Client: How does a small helical binder hold a site that mixes greasy side chains, aromatic rings and charged groups? It has to cover the nonpolar parts without stranding the polar ones. My target is a DUF4843 domain-containing protein from Ferruginibacter sp.

Target sequence: MKNICLLISTCFIITFSSCKKSYVGDTYDFTNTLAPYVELASKARIKAAQGSVIKITVQMKTALTEDVTVNYSITGAGSAPINGTVVVLRNTVKTIAPITLPTGIVAPGSTVAAKLILTGAIKGSDVLRIGSIVPTTEVINLTITP

Starting minibinder: SELKEIIKILANILHMLKRLYKEVEREVMKNPDDKELKEMYRFIEDILEELIKMYNALLKMAQ

Predicted starting complex, target first:
Amino acid sequence: MKNICLLISTCFIITFSSCKKSYVGDTYDFTNTLAPYVELASKARIKAAQGSVIKITVQMKTALTEDVTVNYSITGAGSAPINGTVVVLRNTVKTIAPITLPTGIVAPGSTVAAKLILTGAIKGSDVLRIGSIVPTTEVINLTITP
Amino acid sequence: SELKEIIKILANILHMLKRLYKEVEREVMKNPDDKELKEMYRFIEDILEELIKMYNALLKMAQ
């Protein structure tokens, strides 16, 4: 509690002092400010018919100079997990992954609950985090209909 | 030039928030069970994300 109050107070004082000084008129690049991690843009439940194509959006807060390969897994839509990948292109912050749901898994008049989970992200040989430094699970709940 | 003055102000704010972000990140890594630090870290991160988007949009407008 007090450490947070001290940090906020220190930031306020520094900001107030800096407002009186003119920075150089140059533009700045804040691209590397946020730690690189990959997340789902929306975690809202997706309701879709079996065999249809759903779209998930994978994003990063800051564009990187190399492509990022993101792995995902769908569980609960059949007897085995469905694994796949999507690529966030260099110099972009998001991509849309079209995913075809399996057929023959939902009886008429019922639904199947499944989950899509981000399982890994790689830039070249470097492993990137899934989600922010604060622990989160990057999961979308799926409701698959006939 | 009013746009350039807004860009300068925003850059100053971003510079200070970037420093605060790095300091809080270091404290979170030292104290990984401190819920208040983690909440502050996420709060600063969310603010930075939005302000960086705004800064880049303003740069585009100014060319």
């Amino acid at each position: 509690m007090k450490n947070i109050c001290l940090l906020i107070s220190t930031c306020f004082i520094i900001t107030f002092s800096s407002c009186k000084k003119s920075y150089v008129g140059d533009t700045y690049d804040f691209t590397n400010t946020l730690a690189p991690y990959v997340e789902l843009a929306s975690k809202a439940r997706i309701k879709a018919a079996q065999g249809s194509v759903i779209k998930i959006t994978v994003q990063m807060k800051t564009a990187l100079t190399e492509d990022v390969t993101v792995n995902y897994s769908i569980t609960g839509a059949g007897s085995a997990p469905i694994n796949g990948t999507v690529v966030v292109l260099r110099n972009t912050v998001k991509t849309i992954a079209p995913i075809t749901l399996p057929t023959g898994i939902v009886a008429p008049g019922s639904t199947v609950a499944a989950k899509l989970i981000l399982t890994g992200a790689i830039k070249g040989s470097d492993v990137l985090r899934i989600g922010s430094i604060v622990p989160t699970t990057e999961v979308i709940n799926l409701t698959i209909t006939p | 030039s009013e746009l350039k003055e807004i860009i300068k102000i925003l850059a100053n704010i971003l510079h200070m928030l970037k420093r605060l972000y790095k300091e809080v990140e270091r404290e979170v890594m030292k104290n990984p069970d401190d819920k208040e630090l983690k909440e502050m870290y996420r709060f600063i991160e969310d603010i930075l994300e939005e302000l960086i988007k705004m800064y880049n949009a303003l740069l585009k407008m100014a060319q």

Consultant: The structures and all effects on binding come from computational prediction, with nothing measured. Binder helix 1 lies against the target's helix at C11 and I14 and its loop at Y28, F30, T33 and L34. Helix 2 shares that loop and reaches target Y37, K61 and I133. Each binder mutant is built on and compared with the baseline, the best design so far.

Client: What does N12P do?

Consultant: It ranks higher and becomes the baseline. Like asparagine, this helix 1 proline rests on target Y23. Elsewhere, binder K22 gains a hydrogen bond to the backbone of target T33, and helix 2 adds contacts with target L34 and V134. Proline restricts the backbone, so it may adjust how the binder sits.

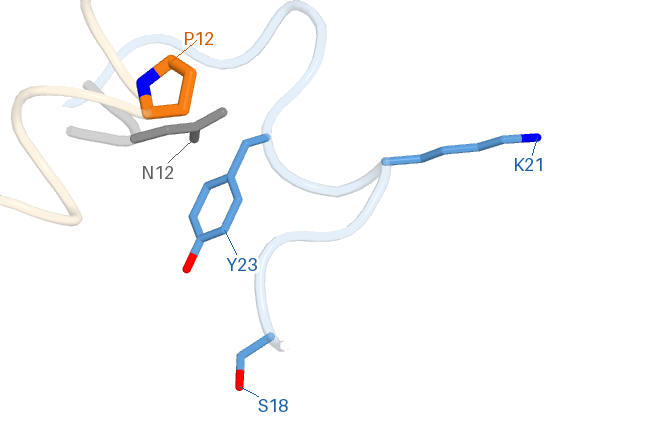
N12P is shown near target S18, K21 and Y23, with the old side chain gray, the new one orange and target residues blue. Here and below, any dashes link polar atoms that lie close in one sampled model; the description keeps to bonds found in a majority of the models.

Client: And A11G+L14T+Y21F?

Consultant: The modelled interaction gets stronger, so all three helix 1 mutations stay. G11 only grazes target Y28, which binder P12 and Y55 now lean on. T14 keeps the contact with target F30, while F21, lacking the hydroxyl, holds target L34 but leaves T33. Smaller side chains may let the loop settle closer, though no single mutation can take the credit.

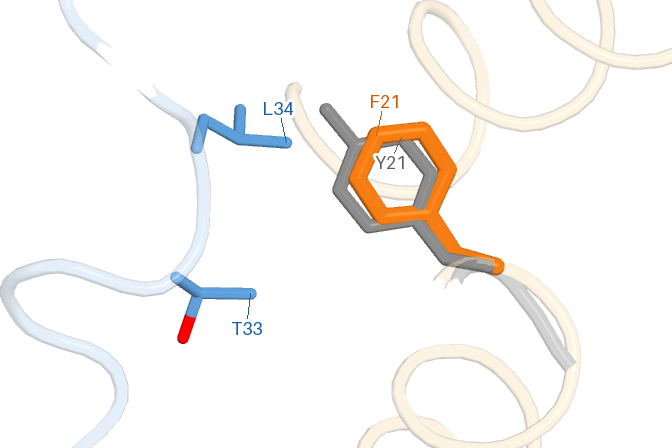
Y21F is shown by target T33 and L34, with the old binder overlaid on the new pose.

Client: What about E45K?

Consultant: It is predicted to be harmful, and E45 stays. Both side chains hydrogen-bond from helix 2 to target Y37, but lysine loses the contact with target K61, and binder D46 loses its salt bridge there. Repulsion between the lysines is a likely cause.

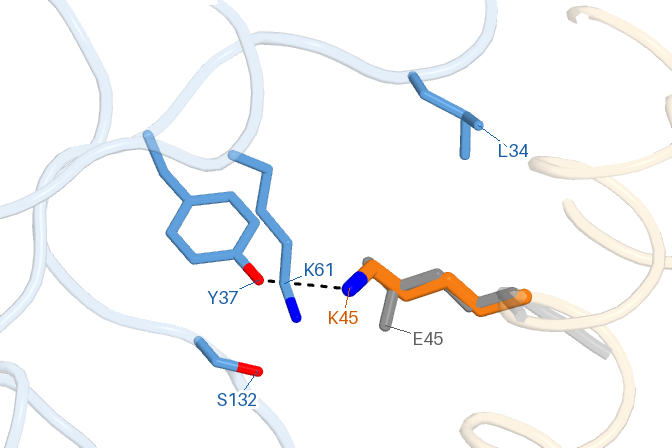
E45K is shown among target L34, Y37, K61 and S132, with the old binder overlaid on the new pose.

Client: How does T14E+H15M+I52H fare?

Consultant: It ranks far lower and is dropped. In the baseline, these positions cover target Y28, F30 and T33 from both helices. The mutant cannot be placed reliably, so its contacts are unknown. Charged or polar groups around target F30 may be costly.

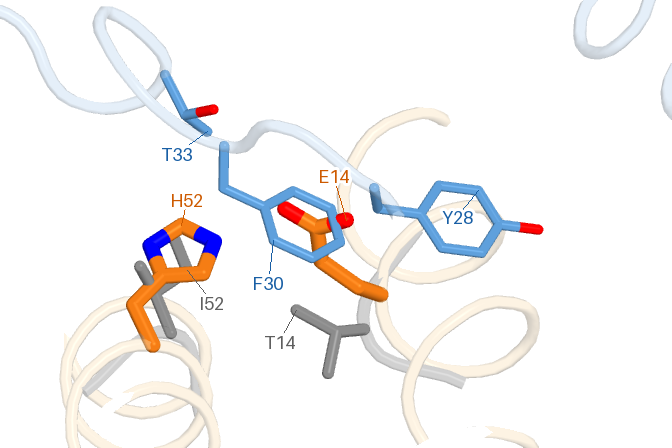
I52H and T14E are shown near target Y28, F30 and T33, with the mutant overlaid on the earlier pose.

Client: What happens with P12D+K18A+Y41H?

Consultant: It is predicted to be harmless, and the baseline stands. The binder shifts, with D12 hydrogen-bonding to target Y28 where proline rested. A18 gives up lysine's contact with target F30 and only brushes T33, while H41 on helix 2 still meets target I133. Gains and losses may cancel.

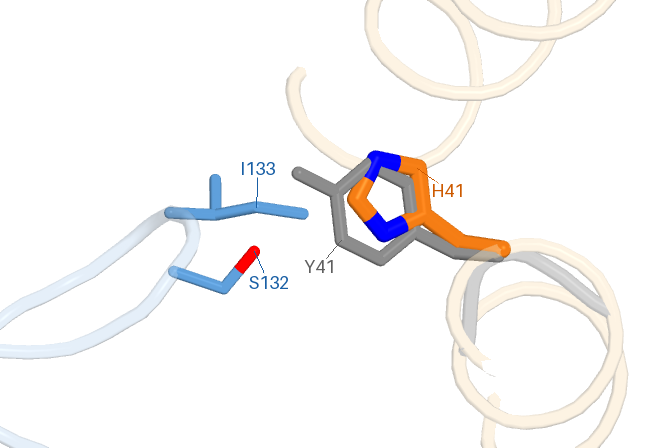
Y41H is shown beside target S132 and I133, with the old binder overlaid on the new pose.

Client: And P12I+Y41W+L59M?

Consultant: The modelled interaction gets weaker, so none is kept. I12 hardly reaches target Y28, which proline covered. W41 and M59 preserve contacts with target I133 and T27, but binder E45 trades its packing against target Y37 and K61 for a salt bridge with R129. Either loss could matter.

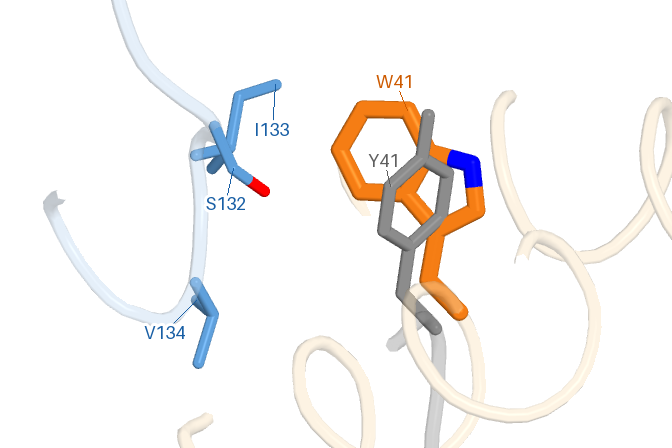
Y41W is shown next to target S132, I133 and V134.

Client: What does E49V do?

Consultant: This mutation is predicted to be helpful and joins the baseline. Valine on helix 2 stays against target L34 but gives up glutamate's salt bridge with target K61. A nonpolar neighbor may suit the leucine better, and binder E45 and D46 remain to complement the lysine.

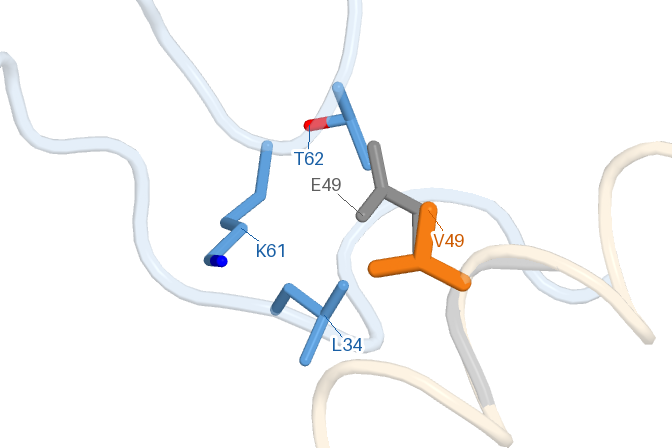
E49V is shown near target L34, K61 and T62, with the old binder overlaid on the new pose.

Client: How about L59K?

Consultant: It ranks about the same, so L59 stays. Near the end of helix 2, leucine lies against target T27, whereas lysine only skims it. Contacts appear elsewhere with target I4 and I8. Either they compensate or this position contributes little.

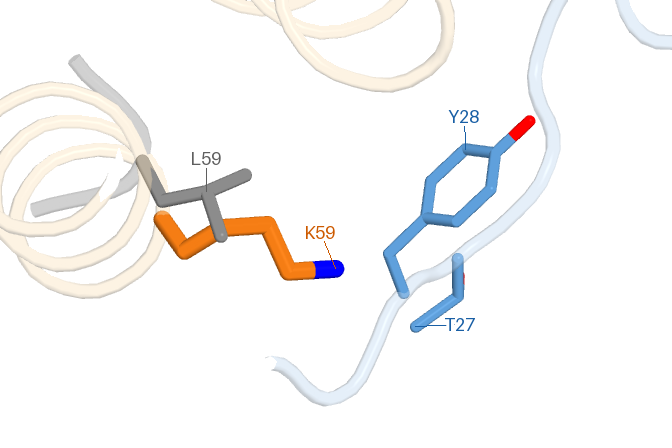
L59K is shown beside target T27 and Y28.

Client: And H15W+K18A+Y41H?

Consultant: The mutant ranks higher and is the new baseline. On helix 1, W15 keeps histidine's contacts with target Y28 and F30 and extends to T15, S18 and C19. A18 largely withdraws from the target loop, and H41 keeps target I133 but loses V134. The broad indole spanning helix and loop is a plausible cause, since K18A and Y41H brought no gain alongside P12D, but no mutant isolates it.

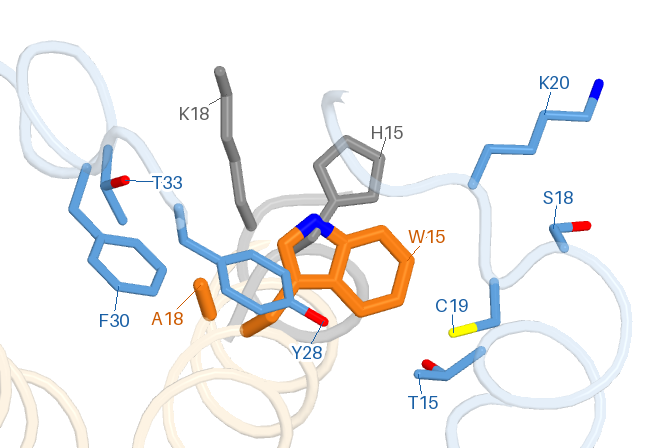
H15W and K18A are shown with target T15, S18, C19, Y28, F30 and T33.

Client: What about H41M?

Consultant: It is predicted to be harmful, so H41 remains. Histidine sits against target I133, while methionine makes only glancing contact with S132 and I133. Binder I52 also leaves target L34. A ring of moderate size may fit here better than a flexible chain.

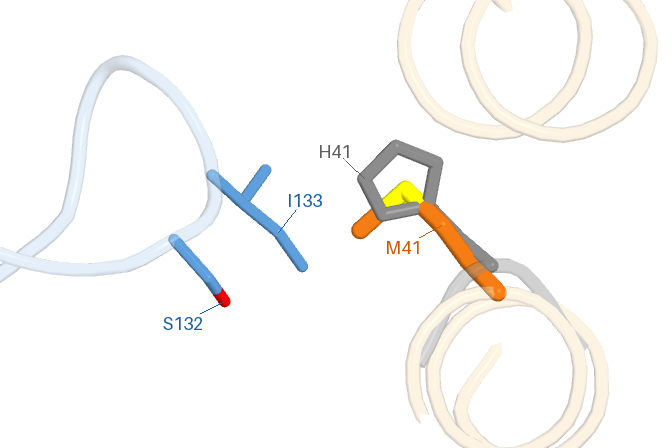
H41M is shown by target S132 and I133.

Client: How does R19T+F21Y+D46T compare?

Consultant: The modelled interaction gets much weaker, and the baseline holds. On helix 1, T19 meets target T15 more closely than arginine does, and Y21 still touches target L34. On helix 2, however, T46 loses the salt bridge to target K61, and contacts elsewhere with target L7 and I133 disappear. The missing charge is one suspect among several.

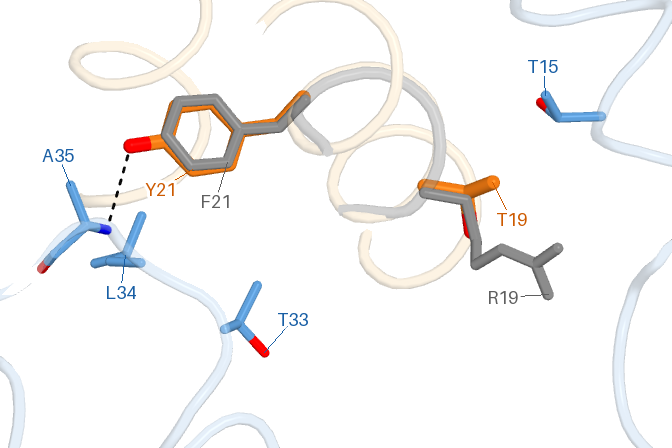
R19T and F21Y are shown near target T15, T33, L34 and A35, with the old binder overlaid on the new pose.

Client: And L20F?

Consultant: The ranking is essentially unchanged, and L20 stays. Phenylalanine loses this helix 1 position's contact with target C11, while binder E25 and K38 pick up target I133 and V134, perhaps offsetting the loss.

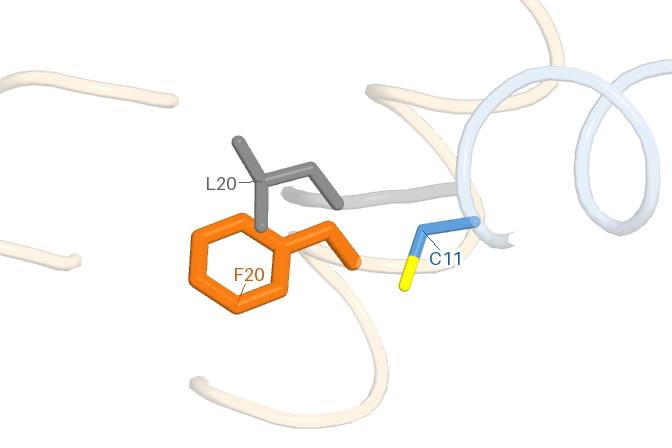
L20F is shown with target C11.

Client: What happens with E36R+D46G+L48V?

Consultant: This helix 2 mutant ranks far lower and is discarded. R36 loses a faint contact with target I4, V48 still meets target L34, and G46 cannot pair with target K61. Contacts with target L7, C11 and I133 go too. Glycine may loosen the helix besides removing the charge, though the effects cannot be separated.

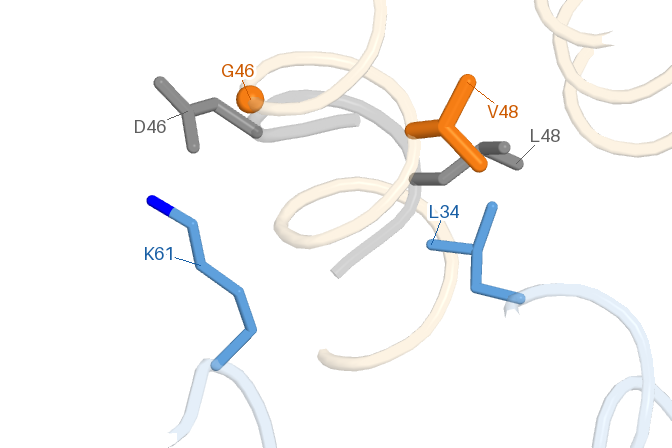
L48V and D46G are shown near target L34 and K61.

Client: How about T14I+W15H+L59K?

Consultant: Together they are predicted to be harmless, leaving the baseline as it is. H15 retains only target Y28 from tryptophan's patch. I14 keeps target F30, and K59 stays on target T27 while adding a hydrogen bond to the Y28 backbone. These may compensate, or tryptophan may matter less than its reach suggests.

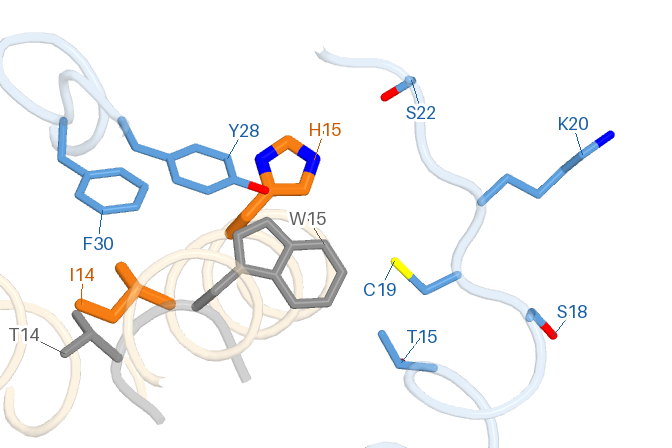
W15H and T14I are shown with target T15, S18, C19, Y28 and F30.

Client: What does V24P do?

Consultant: It is predicted to be very harmful, so V24 stays. Valine only grazes target L7, and proline has no lasting contact, but binder K22, E27 and E45 lose their respective links to target T33, L7 and K61. Proline lacks the backbone NH that a helix needs and probably distorts helix 1 here, in a way that position 12 escapes or accommodates.

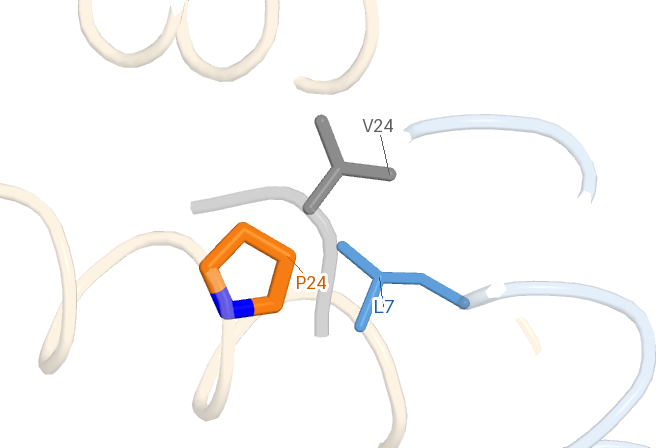
V24P is shown near target L7.

Client: And F21V?

Consultant: The modelled interaction gets much weaker, and F21 is retained. Phenylalanine presses against target L34, whereas valine finds no stable partner, and binder K22 loses its hydrogen bond to the target T33 backbone. Valine is probably too short to replace the ring.

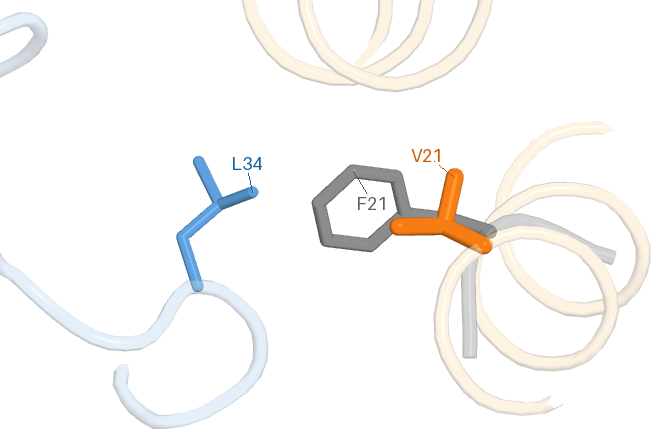
F21V is shown beside target L34.

Client: Which design comes out best?

Consultant: The one carrying A11G+N12P+L14T+H15W+K18A+Y21F+Y41H+E49V. It ranks far higher than the start, and its interface is predicted with confidence.

Its sequence is: SELKEIIKILGPITWMLARLFKEVEREVMKNPDDKELKEMHRFIEDILVELIKMYNALLKMAQ

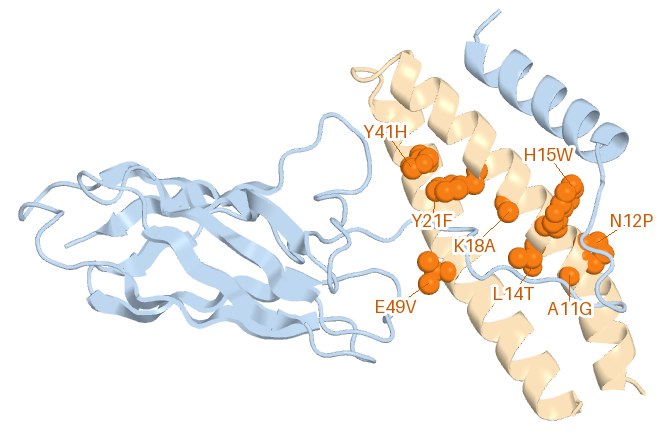
The final complex is shown with the target pale blue, the binder pale orange and side chains that differ from the start as orange spheres.

Client: So what does this target want from a binder?

Consultant: The predictions favor nonpolar cover over the target loop at Y28, F30 and L34. Against that leucine, they prefer phenylalanine to valine at binder position 21 and valine to glutamate at 49. Binder L48, I52 and Y55 extend the cover, and W15 also reaches the target helix, though its own contribution is uncertain. Proline is favored over asparagine at binder position 12, and histidine over methionine at 41, facing target I133.

Around target Y37 and K61, the predictions favor acidic side chains at binder position 45 and probably 46, whose loss appears only in combinations. Binder positions 20 and 59 look more tolerant. The changes predicted to hurt are lysine at 45, proline at 24, a short side chain at 21, methionine at 41 and, less certainly, added charge or polarity around target F30.